# Reshaping a nanobody against a DUF124 protein

We start with a nanobody seated against the strands of its target, a DUF124 domain-containing protein from Reyranella sp.

Target: MQYLGALRGEGTLVGSDGQSFGHVDYDIDGFVSHTKEVVGSGELQMPPEALDLAFGRTDLVLQTEGGLSLALRFSGKRLANGSGAAHVDITAGLPPRQKWRRR

Starting nanobody: QVQLVESGGGLVQPGGSLRLSCVASGFTPSSYKGNWFRQAPGKEREFVAGVTQSGDHTYYADSVKGRFTVSRDDAKNTVYLQMNSLKPEDTGVYYCKRSLIRLRLELWGQGTQVTVSS

Backbone model:
């Protein structure tokens, strides 16, 4: 996979039912896949209680302060007790490959 | 102070193997995943491999897939890159990167030189 760079910032995690899981800090690495799609892999940091409610849902979107709407899925295990960190894969909403260096 | 230190680089013949280490000091293991990058002279830095904090996900550049393995040892606060079947094209300075999301910090090591030559 060709590396595009990282997106870091703040946003709000929401579900398709309109439930907000509140403030999220994120750090996402972007890549071009073998099918030429832009995909992402990264980590969220959010309040542990909110993460407990959101973890495992498949309908989540991260709405960034920069105006992106990133469809995501949690991957891996729920991290250590009291942790607000979780790994995610970004399935849609990332900028096209040409725009990563313009941010 | 938080620091990342790479080690394990060197001169190796084509087909050889090296194991790189990236040791972190002075921060907690709740930080972001370990990534490896490399930069050959006159080229842009490129992604090589990454592993999640939990170790559940690994990713590889197409050019190294099947030859390189990234892993981690949380007890030693270390991320590894096992490089097998090395080629001259793998020559470059290898850097590790970690992101501390809670602190909004990105950390890079100083790099370790890998040279694959006959």
């Amino acid at each position: 996979m060709q590396y595009l760079g990282a997106l870091r910032g703040e946003g709000t995690l929401v579900g398709s039912d309109g439930q907000s899981f509140g403030h999220v800090d994120y750090d996402i690495d972007g890549f071009v896949s073998h099918t030429k799609e832009v995909v992402g892999s990264g980590e969220l940091q959010m309040p542990p209680e909110a993460l407990d409610l959101a973890f495992g849902r498949t309908d989540l979107v991260l709405q960034t302060e920069g105006g992106l709407s990133l469809a995501l899925r949690f991957s891996g295990k729920r991290l250590a007790n009291g942790s607000g960190a979780a790994h995610v894969d970004i399935t849609a909403g990332l900028p096209p490959r040409q725009k990563w260096r313009r941010r | 102070q938080v620091q990342l230190v790479e080690s394990g680089g060197g001169l190796v013949q084509p087909g050889g193997s090296l194991r790189l280490s990236c040791v972190a000091s002075g921060f907690t293991p709740s930080s972001y995943k370990g990534n490896w990058f490399r930069q050959a002279p006159g080229k842009e830095r490129e992604f090589v491999a990454g592993v999640t904090q939990s170790g559940d996900h690994t990713y590889y550049a197409d050019s190294v897939k099947g030859r390189f393995t990234v892993s981690r040892d949380d007890a030693k606060n270390t991320v590894y890159l096992q490089m097998n079947s090395l080629k001259p094209e793998d020559t470059g300075v290898y850097y590790c990167k970690r992101s501390l999301i809670r602190l909004r910090l990105e950390l890079w090591g100083q790099g370790t030189q890998v040279t694959v030559s006959s």

Every structure and verdict here comes from computation, and none has been checked at the bench. Numbering is sequential along each chain, with no antibody scheme.

In CDR1, Lys33 and Asn35 meet target Asp29. CDR2 rests on target Leu79 and His87, and framework Phe37 and Phe47 cover target Tyr3 and Phe31. In CDR3, Lys97, Arg104 and Glu106 pair with opposite charges, while Ile101 lies across the strands.

All changes are in the nanobody, and each mutant is compared with the template, the best design so far.

## Methionine in place of Tyr32, isoleucine in place of Arg102, lysine in place of Arg104

This mutant scores about level with the template, which stays. Position 32 has little contact either way, and isoleucine leans on target Gln45 as arginine does. Lys104 keeps the salt bridge to target Asp25 but drops the one to Glu10.

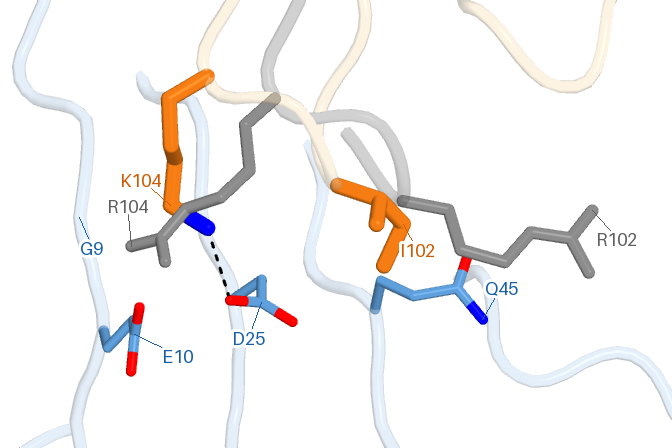
Lys104 and Ile102 near target Glu10, Asp25 and Gln45, with old side chains gray, new ones orange and target residues blue. Here and below, any dashes link polar atoms that lie close in one sampled model; the text follows the consensus of the predictions, so the two can differ.

## Leucine in place of Lys33, alanine in place of Tyr59, valine in place of Ile101

Predicted affinity is lower, and no reliable pose emerges. Leucine cannot form Lys33's salt bridge to target Asp29, and the other changes shrink side chains that touch the target. Any could be responsible.

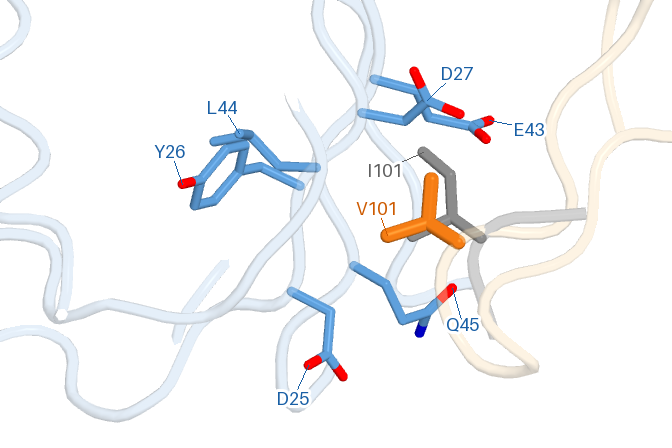
Valine in place of Ile101, near target Asp25, Asp27 and Glu43.

## Glycine in place of Tyr59

The mutant is predicted to bind more weakly, and its placement is uncertain. The CDR2 tyrosine rests against target His87, so the ring probably supplies support that glycine cannot.

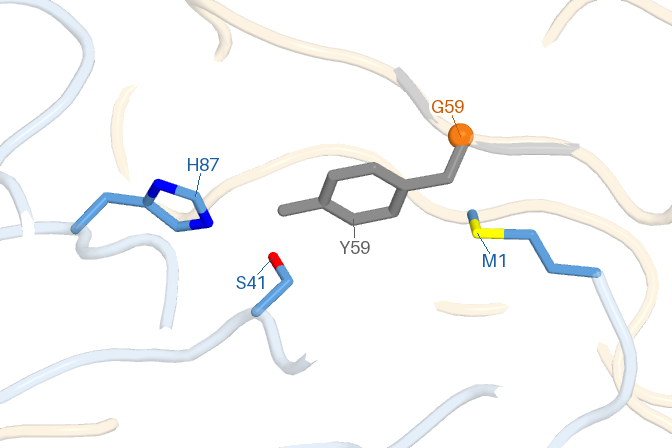
Glycine in place of Tyr59, overlaid on the earlier pose beside target Ser41 and His87.

## Leucine in place of Gln53, aspartate in place of Ser54, glutamate in place of Asp56

This CDR2 mutant is predicted to bind far more tightly and becomes the template. Where glutamine only grazes the surface, Leu53 nestles among target Glu43, Leu79, Ala85, Ala86 and His87. Asp54 leaves target Leu79 to hydrogen-bond with the backbone of Lys77, and the longer Glu56 reaches that lysine's charge. Nonpolar burial and charge pairing plausibly share the credit.

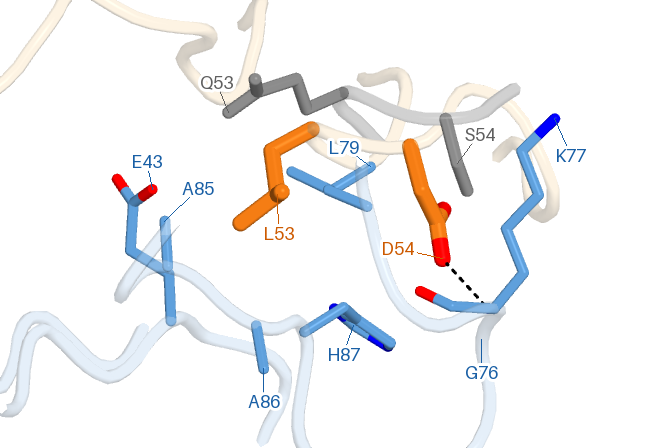
Leu53 and Asp54 beside target Lys77, Leu79, Ala85 and His87.

## Asparagine in place of Ser31, glutamate in place of Asn35, serine in place of Ile101

The mutant scores far below the template, without a dependable pose. Ser31 is peripheral, but glutamate puts a negative charge where Asn35 bonds to target Asp29, and serine gives up much of Ile101's bulk. Either could hurt.

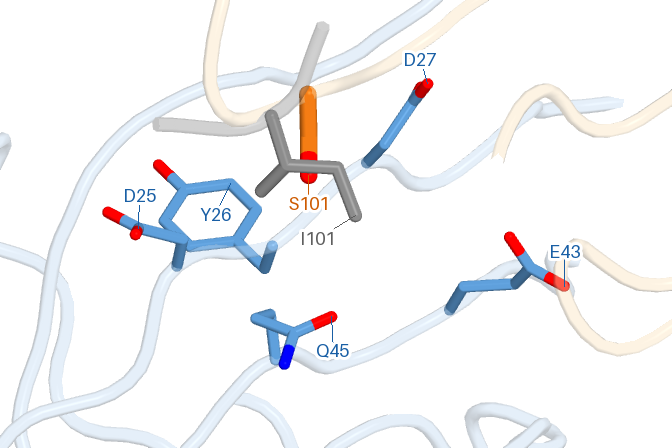
Serine in place of Ile101, near target Asp25, Tyr26 and Glu43.

## Arginine in place of Glu56

Predicted affinity is much lower. The salt bridge to target Lys77 gives way to two neighboring positive charges, and the nanobody's Leu53 loses several contacts. Repulsion probably unsettles CDR2.

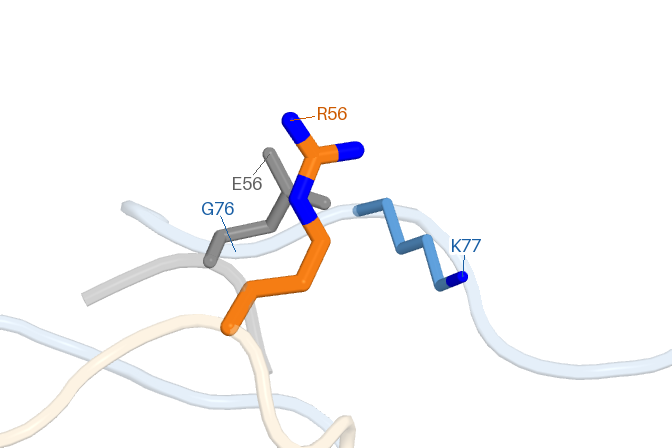
Arginine in place of Glu56, beside target Gly76 and Lys77.

## Methionine in place of Leu53, threonine in place of Ile101, glutamine in place of Arg104

By the score this mutant is far inferior, and it finds no convincing pose. Two well-packed side chains change at once, and neutral glutamine cannot keep the salt bridge to target Glu10, so we cannot separate the causes.

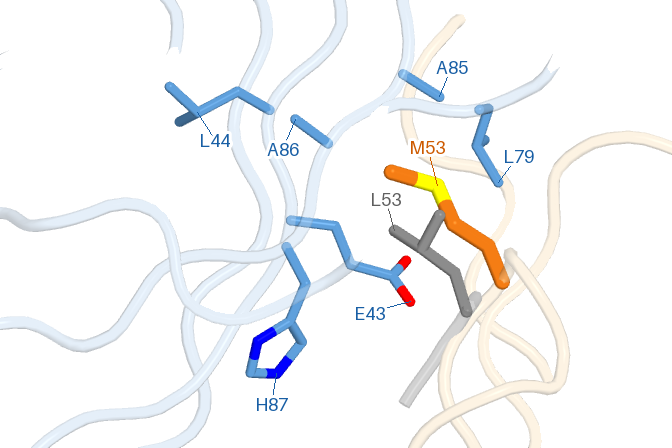
Methionine in place of Leu53, near target Glu43, Leu79 and His87.

## Leucine in place of Ser31, leucine in place of Thr52, histidine in place of Lys97

The mutant is predicted to bind far more weakly. His97 loses lysine's bonds to target Tyr3 and Asp29, and Leu31 finds no lasting partner. Leu52 adds contact with target Glu43, but neighboring Leu53 comes away from target Ala85 and Ala86, perhaps through crowding.

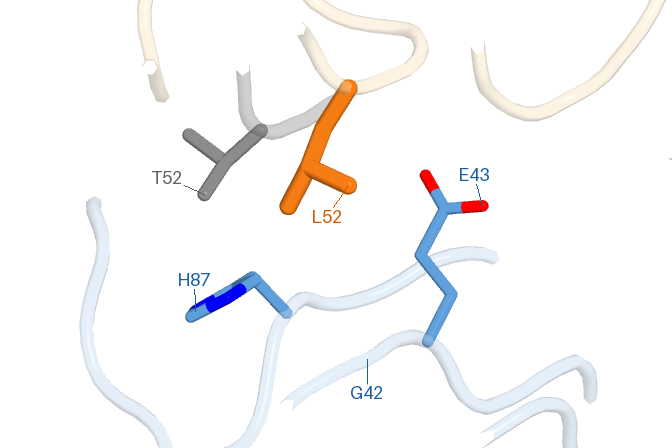
Leucine in place of Thr52, near target Glu43 and His87.

## Serine in place of Thr52

This mutant scores above the template and replaces it. Serine still touches target His87, while Lys33 trades its bond to target Ser41 for a salt bridge and hydrogen bond to Asp27. Shedding a methyl group may let the loops settle more comfortably.

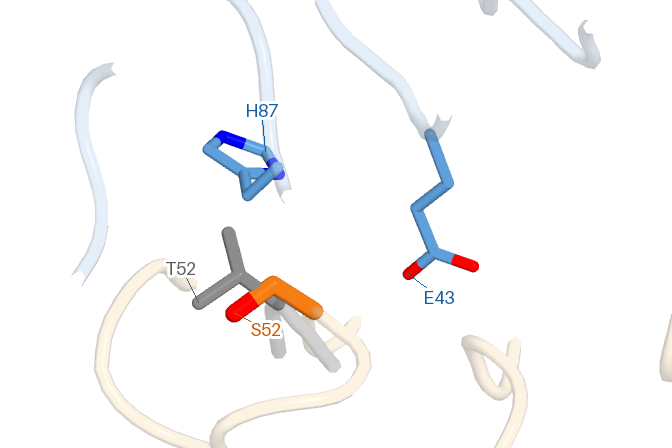
Serine in place of Thr52, near target Glu43 and His87.

## Arginine in place of Lys97, proline in place of Ile101, valine in place of Arg102

Predicted affinity is lower. Arg97 gains bonds to target Tyr3 and Asp29, and the other two positions keep their partners. Asn35, however, loses its hydrogen bond to target Asp29, so the cost may lie in disturbed neighbors.

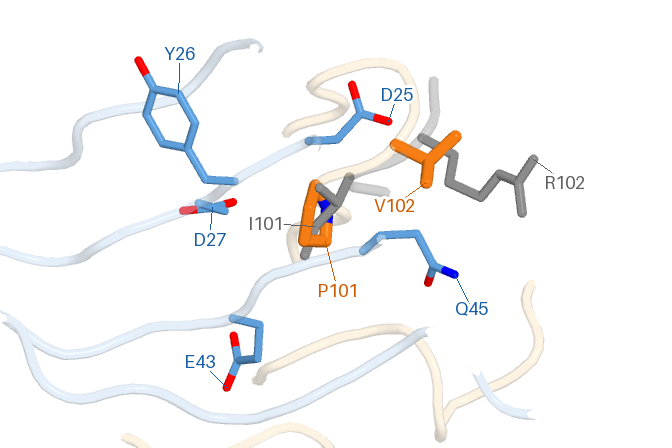
Pro101 and Val102 near target Asp25, Asp27, Glu43 and Gln45.

## Methionine in place of Leu53, threonine in place of Asp54, threonine in place of Arg104

The mutant falls far below the template in score. Met53 misses target Leu79 and Ala86, Thr54 lacks the bond to target Lys77, and Thr104 forfeits salt bridges to target Glu10 and Asp25. These losses probably add up.

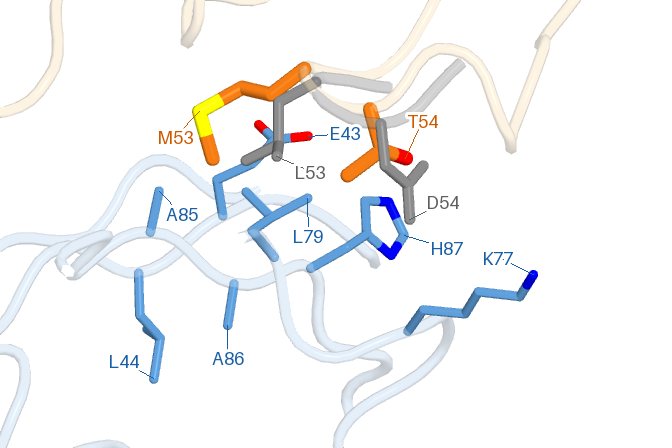
Met53 and Thr54 near target Lys77, Leu79 and Ala85.

## Proline in place of Ser99

This mutant is predicted to bind more tightly, and we carry it forward. Proline lies against target Asp27, where serine makes a hydrogen bond, and Arg104 gains contact with target Gly9. The ring may hold CDR3 in a favorable shape.

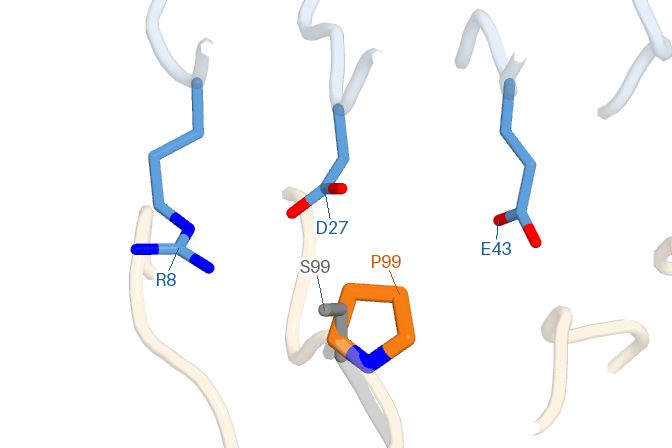
Proline in place of Ser99, near target Arg8, Asp27 and Glu43.

## Leucine in place of Tyr32, tyrosine in place of Asp54, leucine in place of Arg102

Predicted affinity is essentially unchanged, so the template stays. Tyr54 trades the backbone bond to target Lys77 for packing and a bond to Ser83. Leu102 touches target Asp25 as well as Gln45, and Leu32 has no stable contact. Lys33 loses some interactions, perhaps offsetting the gains.

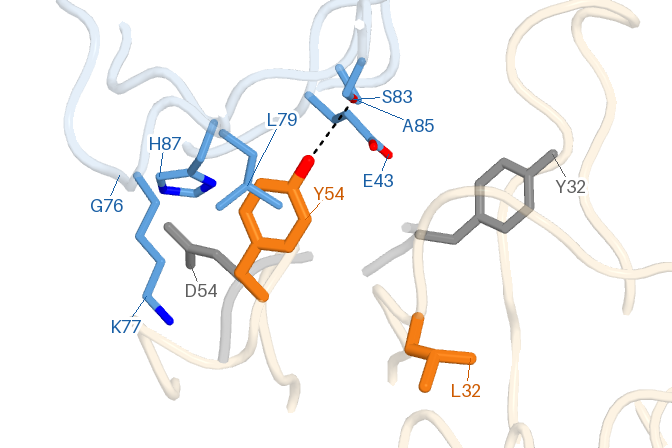
Tyr54 and Leu32, shown with target Glu43, Lys77, Leu79 and Ser83.

## Asparagine in place of Tyr32

The mutant is inferior by the score. Tyrosine only brushes target Glu43, yet without it Lys33 lets go of target Asp27. Since methionine and leucine are tolerated in combinations, a bulky, largely nonpolar residue here may brace CDR1.

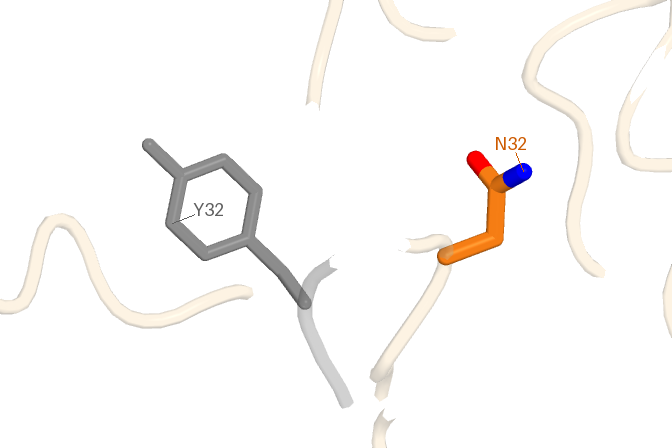
Asparagine in place of Tyr32, with the old binder overlaid on the new pose and no target residue near enough to draw.

## Arginine in place of Leu53, arginine in place of Ile101, tyrosine in place of Arg104

Binding is predicted to be much weaker, with no trustworthy pose. Long, charged side chains replace two nonpolar packing residues, and the charge facing target Glu10 and Asp25 disappears. All three are plausible liabilities.

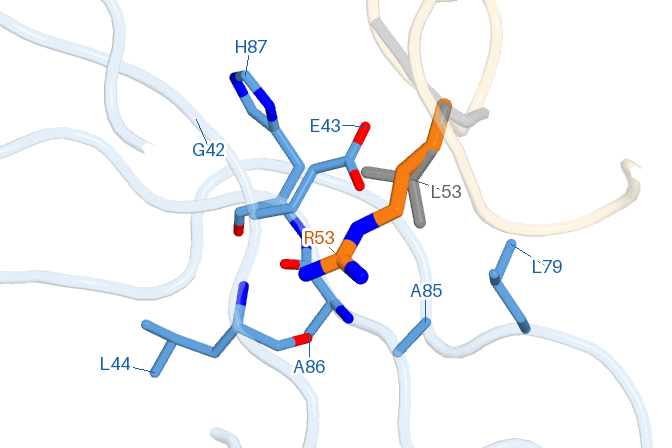
Arginine in place of Leu53, overlaid on the earlier pose near target Glu43, Leu79 and His87.

## Tyrosine in place of Lys33

This mutant scores far below the template. Lysine bridges target Asp27 and Asp29, whereas tyrosine merely skims the area. This acidic patch appears to need a positive charge at this position.

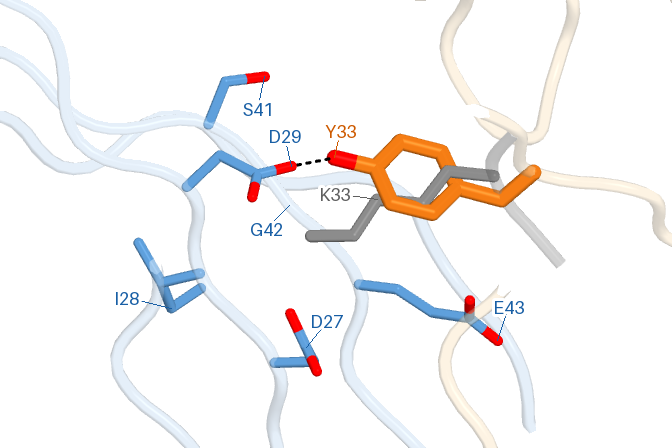
Tyrosine in place of Lys33, near target Asp27, Asp29 and Glu43.

## Lysine in place of Arg104, aspartate in place of Glu106

Predicted affinity is higher, giving us a new template. Lys104 gives up the salt bridge to target Glu10, keeps Asp25 and adds a backbone hydrogen bond to Arg8. Asp106 still pairs with target Arg8, although it sits near the like charge of Asp27. The shorter pair may fit better, but Lys104 also appears in an earlier tie, so we cannot credit it alone.

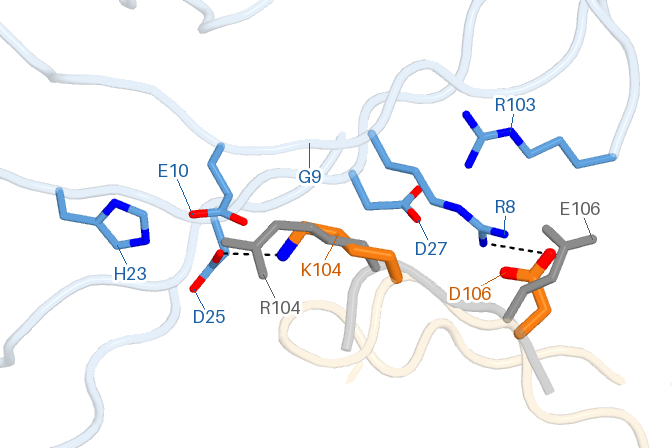
Lys104 and Asp106 near target Arg8, Glu10, Asp25 and Asp27.

## Asparagine in place of Ser31, proline in place of Asn35, valine in place of Leu53

The mutant is far inferior by the score. Asn31 picks up target Leu79, but Pro35 loses the hydrogen bond to target Asp29, and the shorter Val53 retains only target His87. The losses seem to dominate.

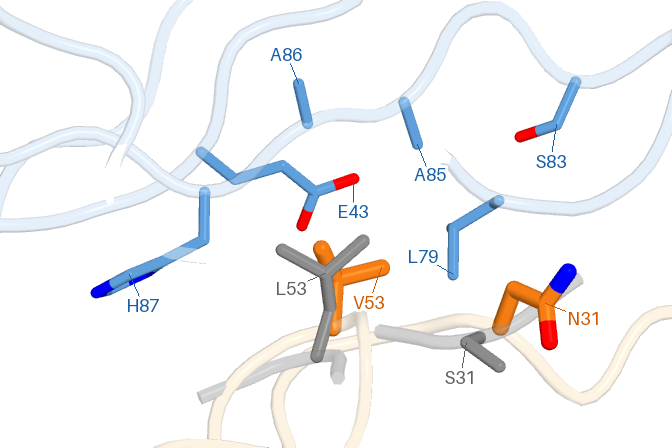
Val53 and Asn31 near target Leu79, Ala85 and His87.

## What the target wants

The best design carries Ser52, Leu53, Asp54, Glu56, Pro99, Lys104 and Asp106. It has a confidently modelled interface and is predicted to bind far more tightly than the start.

Final nanobody: QVQLVESGGGLVQPGGSLRLSCVASGFTPSSYKGNWFRQAPGKEREFVAGVSLDGEHTYYADSVKGRFTVSRDDAKNTVYLQMNSLKPEDTGVYYCKRPLIRLKLDLWGQGTQVTVSS

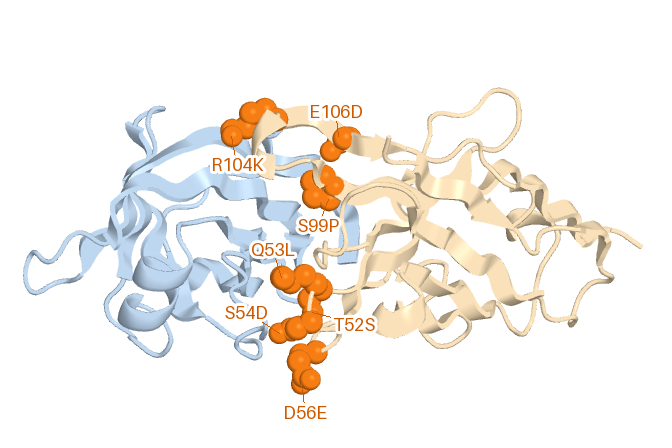
The final complex, target pale blue and nanobody pale orange, with side chains that differ from the start as orange spheres.

The predictions favor matched charges: Lys33 facing target Asp27 and Asp29, Glu56 facing target Lys77, and Lys104 and Asp106 facing target Asp25 and Arg8. They also favor a small serine at 52, the Tyr59 ring near target His87, and proline at 99. Leu53 in its largely nonpolar hollow, Ile101 across the strands and Asn35 at target Asp29 look worth keeping, though they change only in combinations. Positions 54 and 102 seem more forgiving.

The predictions argue against a positive charge at 56, an uncharged residue at 33, stripping the ring from 59, and a small polar residue at 32.